Interviewer: The target is a bacterial nucleotidyltransferase domain-containing protein: MVTKQQIKQLTMKIVRDFNPVRVILFGSYGYGEPDENSDVDLLVVLPSVENRIRKSSEIHRSVFSGFPLDVIVYSEQSLNERLKKEDFFLREIIQKGQLLYETPDA

The starting binder is a nanobody: EVQLVESGGGLVQAGESLRLSCAASGSLSNYHMFGWYRQPPGKQREGVAAIHILGILSYAESVKGRFAISKANAKNTVYLQMNSLRPEDTAVYYCKVLQGATEYWGQGTQVTVSS

In silico complex, binder last:
Amino acid sequence: MVTKQQIKQLTMKIVRDFNPVRVILFGSYGYGEPDENSDVDLLVVLPSVENRIRKSSEIHRSVFSGFPLDVIVYSEQSLNERLKKEDFFLREIIQKGQLLYETPDA
Amino acid sequence: EVQLVESGGGLVQAGESLRLSCAASGSLSNYHMFGWYRQPPGKQREGVAAIHILGILSYAESVKGRFAISKANAKNTVYLQMNSLRPEDTAVYYCKVLQGATEYWGQGTQVTVSS
């Protein structure tokens, strides 16, 4: 089981290295019942993103968590666009997820 | 329902310090994020500092090294220590709490820094 301290340290690395607008914990660690096989699921919102898949891969490589981790990446603009289209997956994350970090400069 | 009451604002000279307090109804352990925001004269409200659910601290770049956010769960109170104050720190300072997705705001306290 991944601990709250491990999630905190992971989040602090992401904040330091990528300067996100927000980091949100979702999935079983965010609003469910995690087990030994559960991923830590993070939504990382950045000021801008050219390629979400490439940025997600970059974050995965940078943090080297040592536990199962799923990172999805959106810019503020692309997140808002998907929410306007009623993306139920993202809506659930925004409504139920735990806000781990938000920049005051946004 | 959560009620927030800010205190500690006032008029000070540049270079001086103030400590703001925000007393909250209910236990602080029930809050997901506690933050300080400010609205300078004629400007939009902007973030200053926050404590997030896992204890991660965030600070606006303009206040890093000068301001410190903290909380005292036994007193149900969040603080903002403001050192080396500058005239541009003049603003109404607001306390904000997130409980789940719901935001609660205080009424604000005026901080005025004269040169």

How does it sit?

Designer: Mainly on its CDR2 loop. Numbering sequentially along each chain, binder His52 and Ser58 meet the target strand around Tyr101, while Leu54 and Ile56 lie against the target helix around Lys8. Framework residues Ala60 and Glu61 reach target Pro104 and Asp105. All structures and binding effects here are computed and untested by experiment.

Interviewer: True or false: Ile53→Ala strengthens binding.

Designer: True, predicted binding improves. Ile53 only grazes target Gln98, Leu99 and Leu100, whereas Ala53 forms a backbone-to-backbone hydrogen bond with Leu99. The smaller side chain probably lets the main chains approach. Despite some lost contacts with target Met12 and Glu102, this becomes the reference, the design that further edits build on.

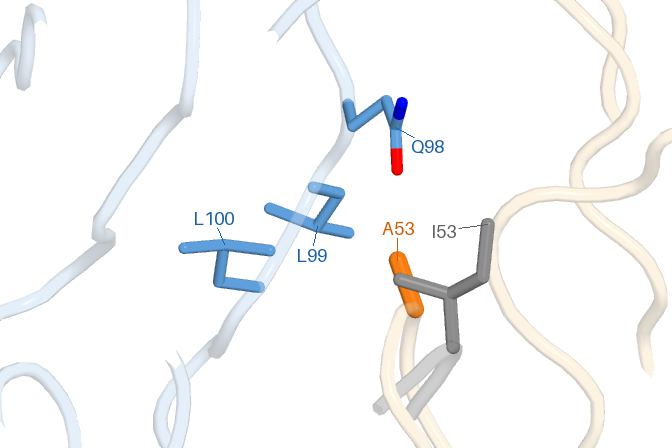
Ile53→Ala beside target Gln98, Leu99 and Leu100, with the old side chain gray, the new one orange and target residues blue. Dashes in these pictures mark polar contacts in a single prediction; a bond that most other predictions lack is treated as absent in the text.

Interviewer: Consider Ala53→Lys + Gly55→Val + Ile56→His. Does it raise, lower or preserve binding?

Designer: It lowers predicted binding sharply, leaving no reliable placement. Lysine may crowd the backbone pairing, and histidine may fit poorly where Ile56 meets target Lys8, Thr11 and Leu100, but their effects can't be separated.

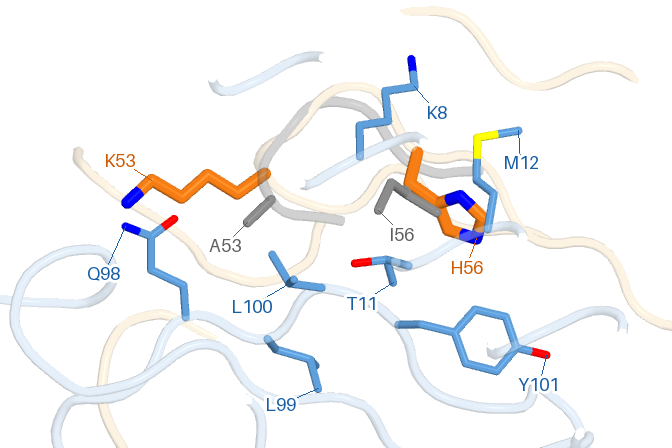
Ile56→His and Ala53→Lys laid onto the reference pose, near target Lys8, Thr11 and Leu99.

Interviewer: Should I expect Ser58→Arg + Leu98→Val + Gly100→Lys to boost binding?

Designer: No, expect a steep decline. In the reference, Ser58 rests on target Tyr101, and the other two positions make only glancing contact. Long, charged side chains may be hard to accommodate, though the new pose is too uncertain to tell.

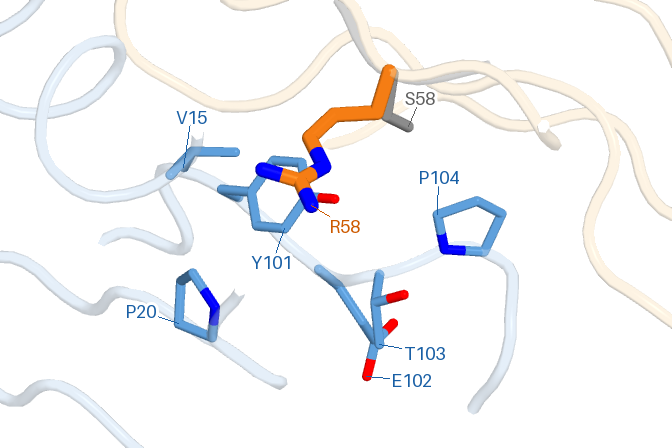
Ser58→Arg laid onto the reference pose, near target Tyr101 and Pro104.

Interviewer: Does His52→Phe give better affinity than the reference has?

Designer: Yes, better predicted affinity. Phenylalanine gives up histidine's hydrogen bond to the target's Glu102 backbone but lies along the strand from Leu99 through Glu102. A larger, nonpolar ring seems to suit that surface. Binder Ile56 also regains target Met12, and Phe52 is carried forward.

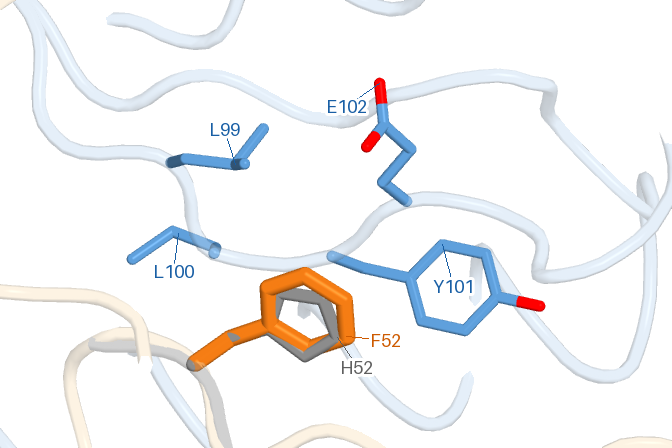
His52→Phe against target Leu99 through Glu102.

Interviewer: Up, down or flat: how does His32→Lys affect binding?

Designer: Flat, by prediction. Histidine hardly reaches the target, while lysine hydrogen-bonds to the backbone of its Ile94, Gln95 and Gly97. Binder Lys96 also gains a salt bridge to target Glu102. The cost of taking charged groups out of water may offset these gains. The reference stays.

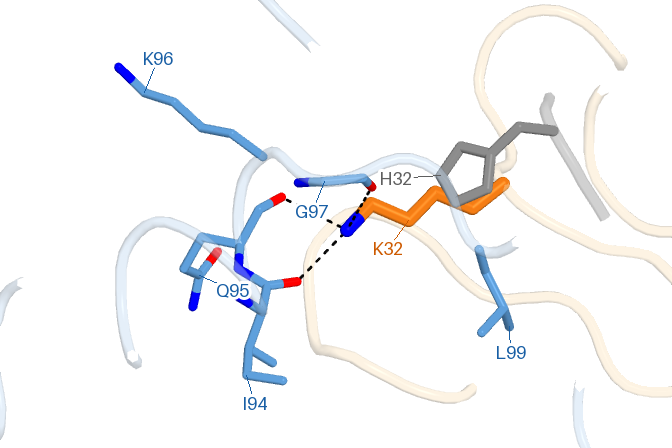
His32→Lys beside target Ile94, Gln95 and Gly97.

Interviewer: True or false: Ser58→Val strengthens binding.

Designer: False, modelled binding gets weaker. Valine keeps target Tyr101 and adds Pro104, but binder Leu54 loses target Lys8, and Ile56 loses target Met12. The local gain may come at the helix's expense, and the edit is set aside.

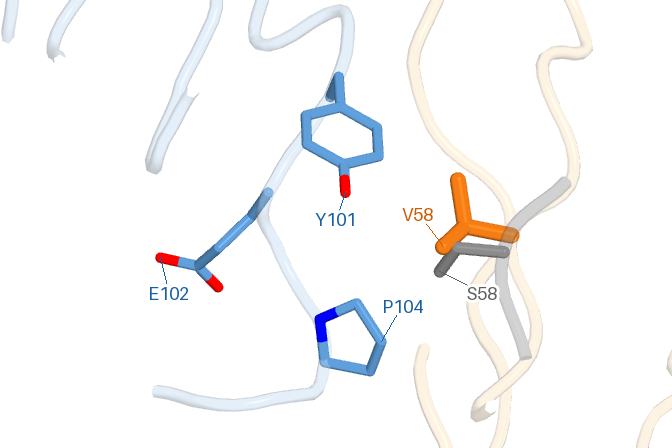
Ser58→Val beside target Tyr101, Glu102 and Pro104.

Interviewer: Consider Phe52→Ile + Ala53→Asp + Ser58→Asn. Is binding raised, lowered or preserved?

Designer: Greatly lowered in the prediction, with no dependable pose. Removing the ring that covers the target strand and putting a charge beside the backbone pairing are both plausible causes.

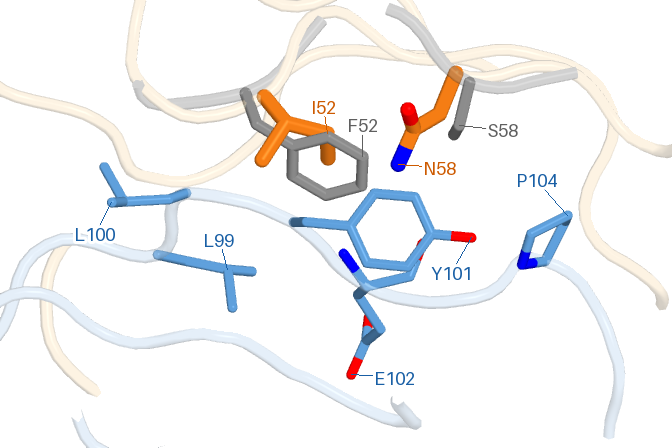
Phe52→Ile and Ser58→Asn laid onto the reference pose, near target Leu99, Tyr101 and Pro104.

Interviewer: Should I expect a boost from His32→Lys + Gly55→Asp + Ser58→Val?

Designer: Yes, a boost is predicted, and all three enter the reference. Lys32 again bonds to the target backbone, and Val58 reaches target Pro104. Asp55 makes a backbone hydrogen bond to target Lys8, which glycine only brushed, and this time binder Leu54 keeps its hold on Lys8. Since Lys32 alone is neutral and Val58 alone is worse, the edits may cooperate, but there is no design with Asp55 alone to settle that.

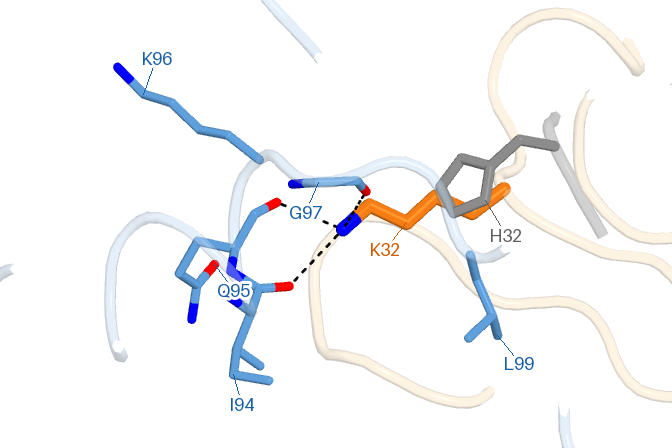
His32→Lys with target Ile94 through Gly97 and Leu99.

Interviewer: Does Ala101→Ile give better affinity than the reference?

Designer: No, predicted affinity is about equal. Isoleucine settles against target Ile94 and Gln95, which alanine scarcely reaches, but the extra contact apparently adds little. The reference is unchanged.

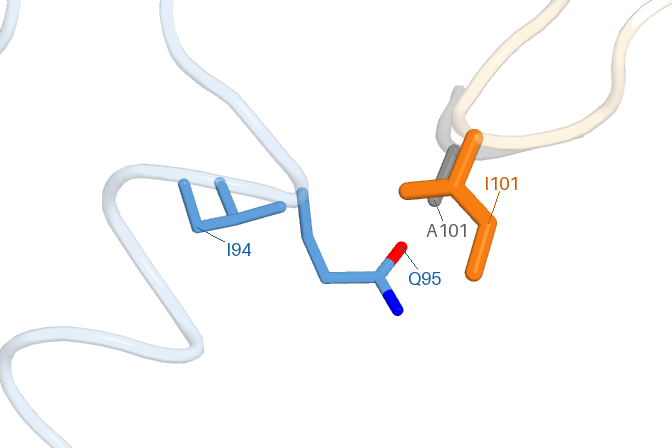
Ala101→Ile beside target Ile94 and Gln95.

Interviewer: Up, down or flat for Lys32→Arg + Leu54→Gln + Asp55→Glu?

Designer: Far down, as computed, and the binder has no trustworthy position. Leu54 normally nestles against target Lys4, Ile7 and Leu100, a patch that polar glutamine may suit poorly. The other edits keep their charges but change their reach, so they could also contribute.

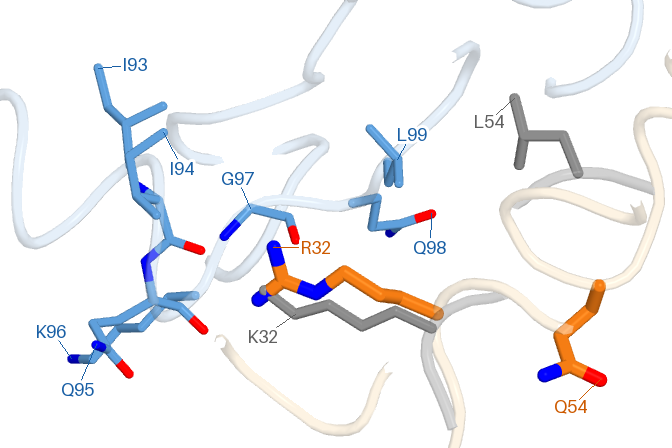
Lys32→Arg and Leu54→Gln laid onto the reference pose, with target Ile93 through Leu99.

Interviewer: True or false: Gln99→Leu strengthens binding.

Designer: False, predicted binding is essentially unchanged. Neither side chain at this CDR3 position makes lasting contact with the target, so the added hydrophobic surface presumably has nothing to cover. Gln99 stays.

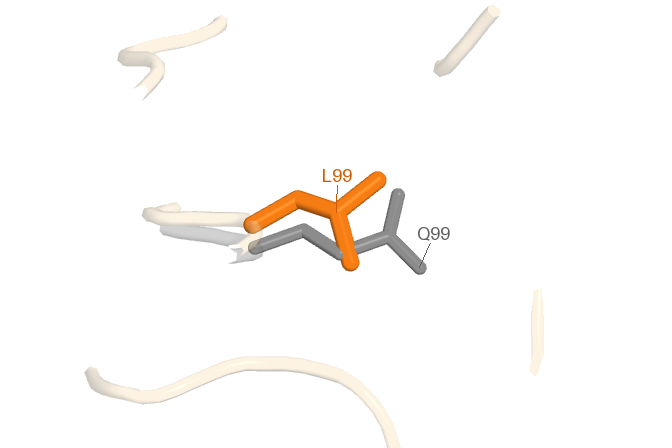
Gln99→Leu, with no target residue close enough to draw.

Interviewer: Consider Lys32→Gln. Does it raise, lower or preserve binding?

Designer: It lowers predicted binding. The hydrogen bonds to target Ile94, Gln95 and Gly97 vanish, leaving a faint touch on Leu99. A target helix ends here, and exposed carbonyls at such an end likely favor lysine's positive tip over a shorter, neutral amide.

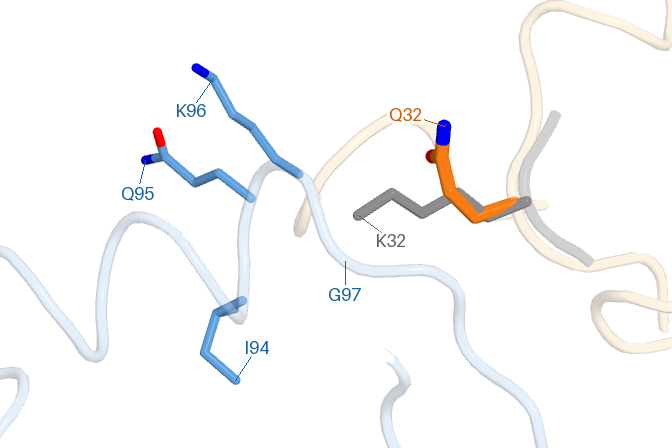
Lys32→Gln beside target Ile94 through Gly97.

Interviewer: Should I expect Lys32→Tyr + Phe52→Met + Ala101→Leu to boost binding?

Designer: No, expect a decline. Met52 covers the same strand residues as phenylalanine, and Leu101 gains target Ile94 and Gln95, but Tyr32 finds no stable contact. Losing lysine's hydrogen bonds is a likely contributor, as with glutamine.

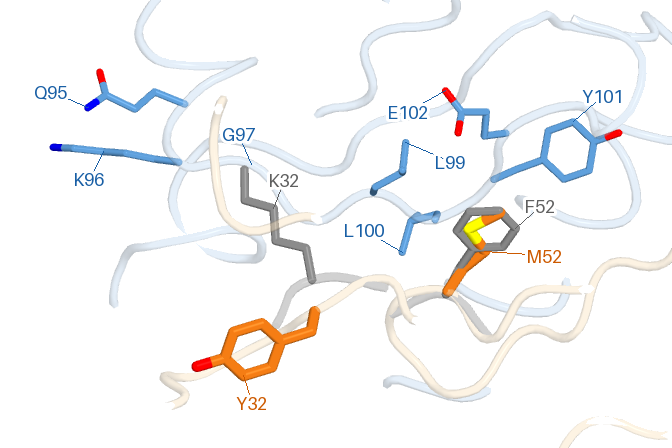
Phe52→Met and Lys32→Tyr near target Gln95, Gly97 and Leu99 through Glu102.

Interviewer: Does Lys32→Val + Asp55→Leu + Val58→Thr improve on the reference's affinity?

Designer: No, predicted affinity is much poorer. Val32 loses the bonds at the helix end, and Thr58 keeps target Tyr101 but loses Pro104. Leu55 retains the backbone hydrogen bond to target Lys8, so that bond doesn't require aspartate, although losing the negative charge might still matter.

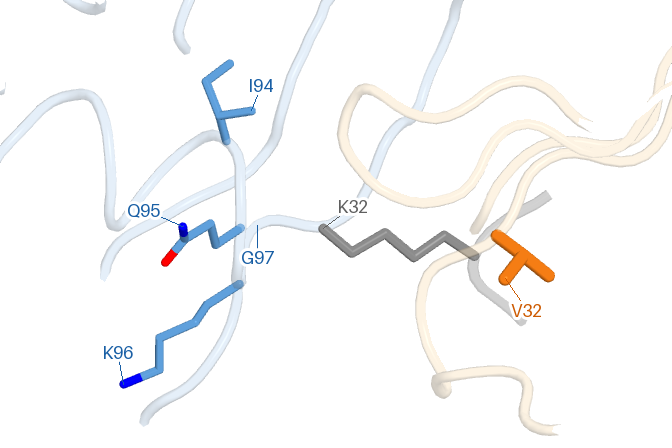
Lys32→Val beside target Ile94 through Gly97.

Interviewer: Up, down or flat: what does Phe34→Val + Leu57→Glu + Ala101→Ile do to binding?

Designer: Up, in the prediction, and this becomes the reference. Ile101 rests against target Ile94, but that edit alone made no clear difference. Binder positions 34 and 57 have no persistent target contact before or after, so the contacts don't explain the gain.

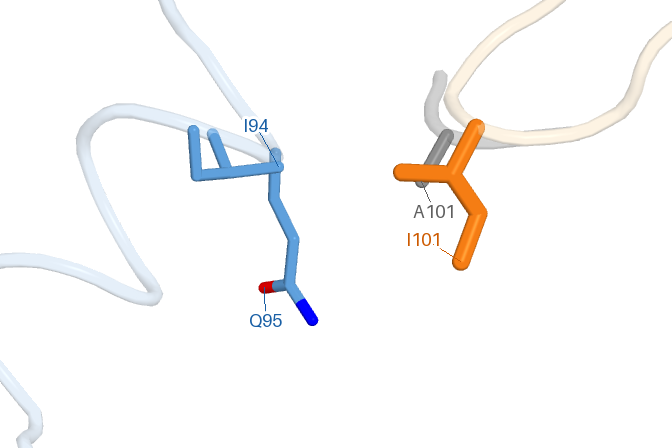
Ala101→Ile with target Ile94 and Gln95.

Interviewer: True or false: Lys32→Gln + Phe52→Ala + Val58→Thr strengthens binding.

Designer: False, modelled binding is far weaker. Ala52 keeps only target Leu100 from the stretch the ring covered, and Gln32 bonds only to the target's Gly97 backbone. Thr58 preserves valine's contacts here, which suggests the other two edits matter more.

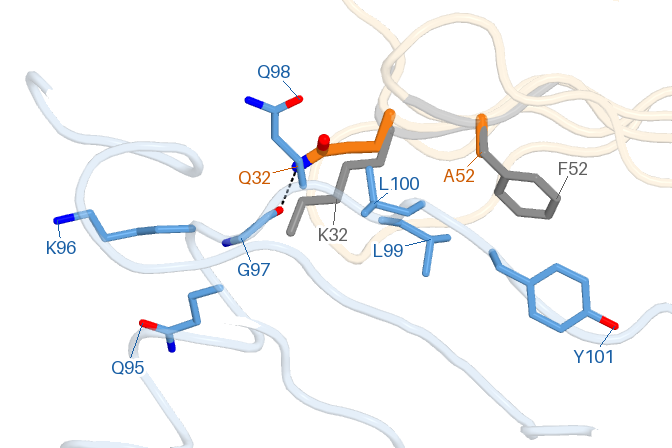
Phe52→Ala and Lys32→Gln near target Gln95 through Tyr101.

Interviewer: Which design is best overall?

Designer: The one carrying His32→Lys + Phe34→Val + His52→Phe + Ile53→Ala + Gly55→Asp + Leu57→Glu + Ser58→Val + Ala101→Ile. It is predicted to bind far better than the start, with a confidently modelled interface. Its sequence is: EVQLVESGGGLVQAGESLRLSCAASGSLSNYKMVGWYRQPPGKQREGVAAIFALDIEVYAESVKGRFAISKANAKNTVYLQMNSLRPEDTAVYYCKVLQGITEYWGQGTQVTVSS

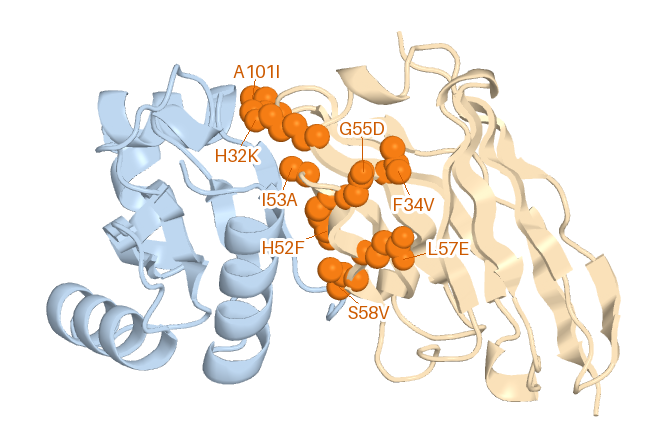
The whole final complex, with the target pale blue, the binder pale orange and side chains that differ from the start as orange spheres.

Interviewer: What does this target want from a binder?

Designer: The predictions favor close coverage of its strand from Gln98 to Glu102. On the binder, that means an aromatic ring at 52 and a small residue at 53, whose backbone pairs with target Leu99. Hydrophobic Leu54 and Ile56 cover the neighboring helix, though neither is edited alone.

Around that core, the best design has Lys32 bonding to the target backbone at the other helix's end, and Val58 against target Tyr101 and Pro104. Both depend on context, arriving as a gain only alongside Asp55. Binder Met33 on target Leu99, a backbone bond from binder Gly47 to target Pro104, and a salt bridge from binder Lys96 to target Glu102 add support.

The predictions discourage replacing Lys32 once that arrangement is in place, and they disfavor combinations that remove the ring at 52, put charge at 53 or make 54 polar. Simply adding hydrophobic bulk at binder position 99 or 101 brings no expected gain.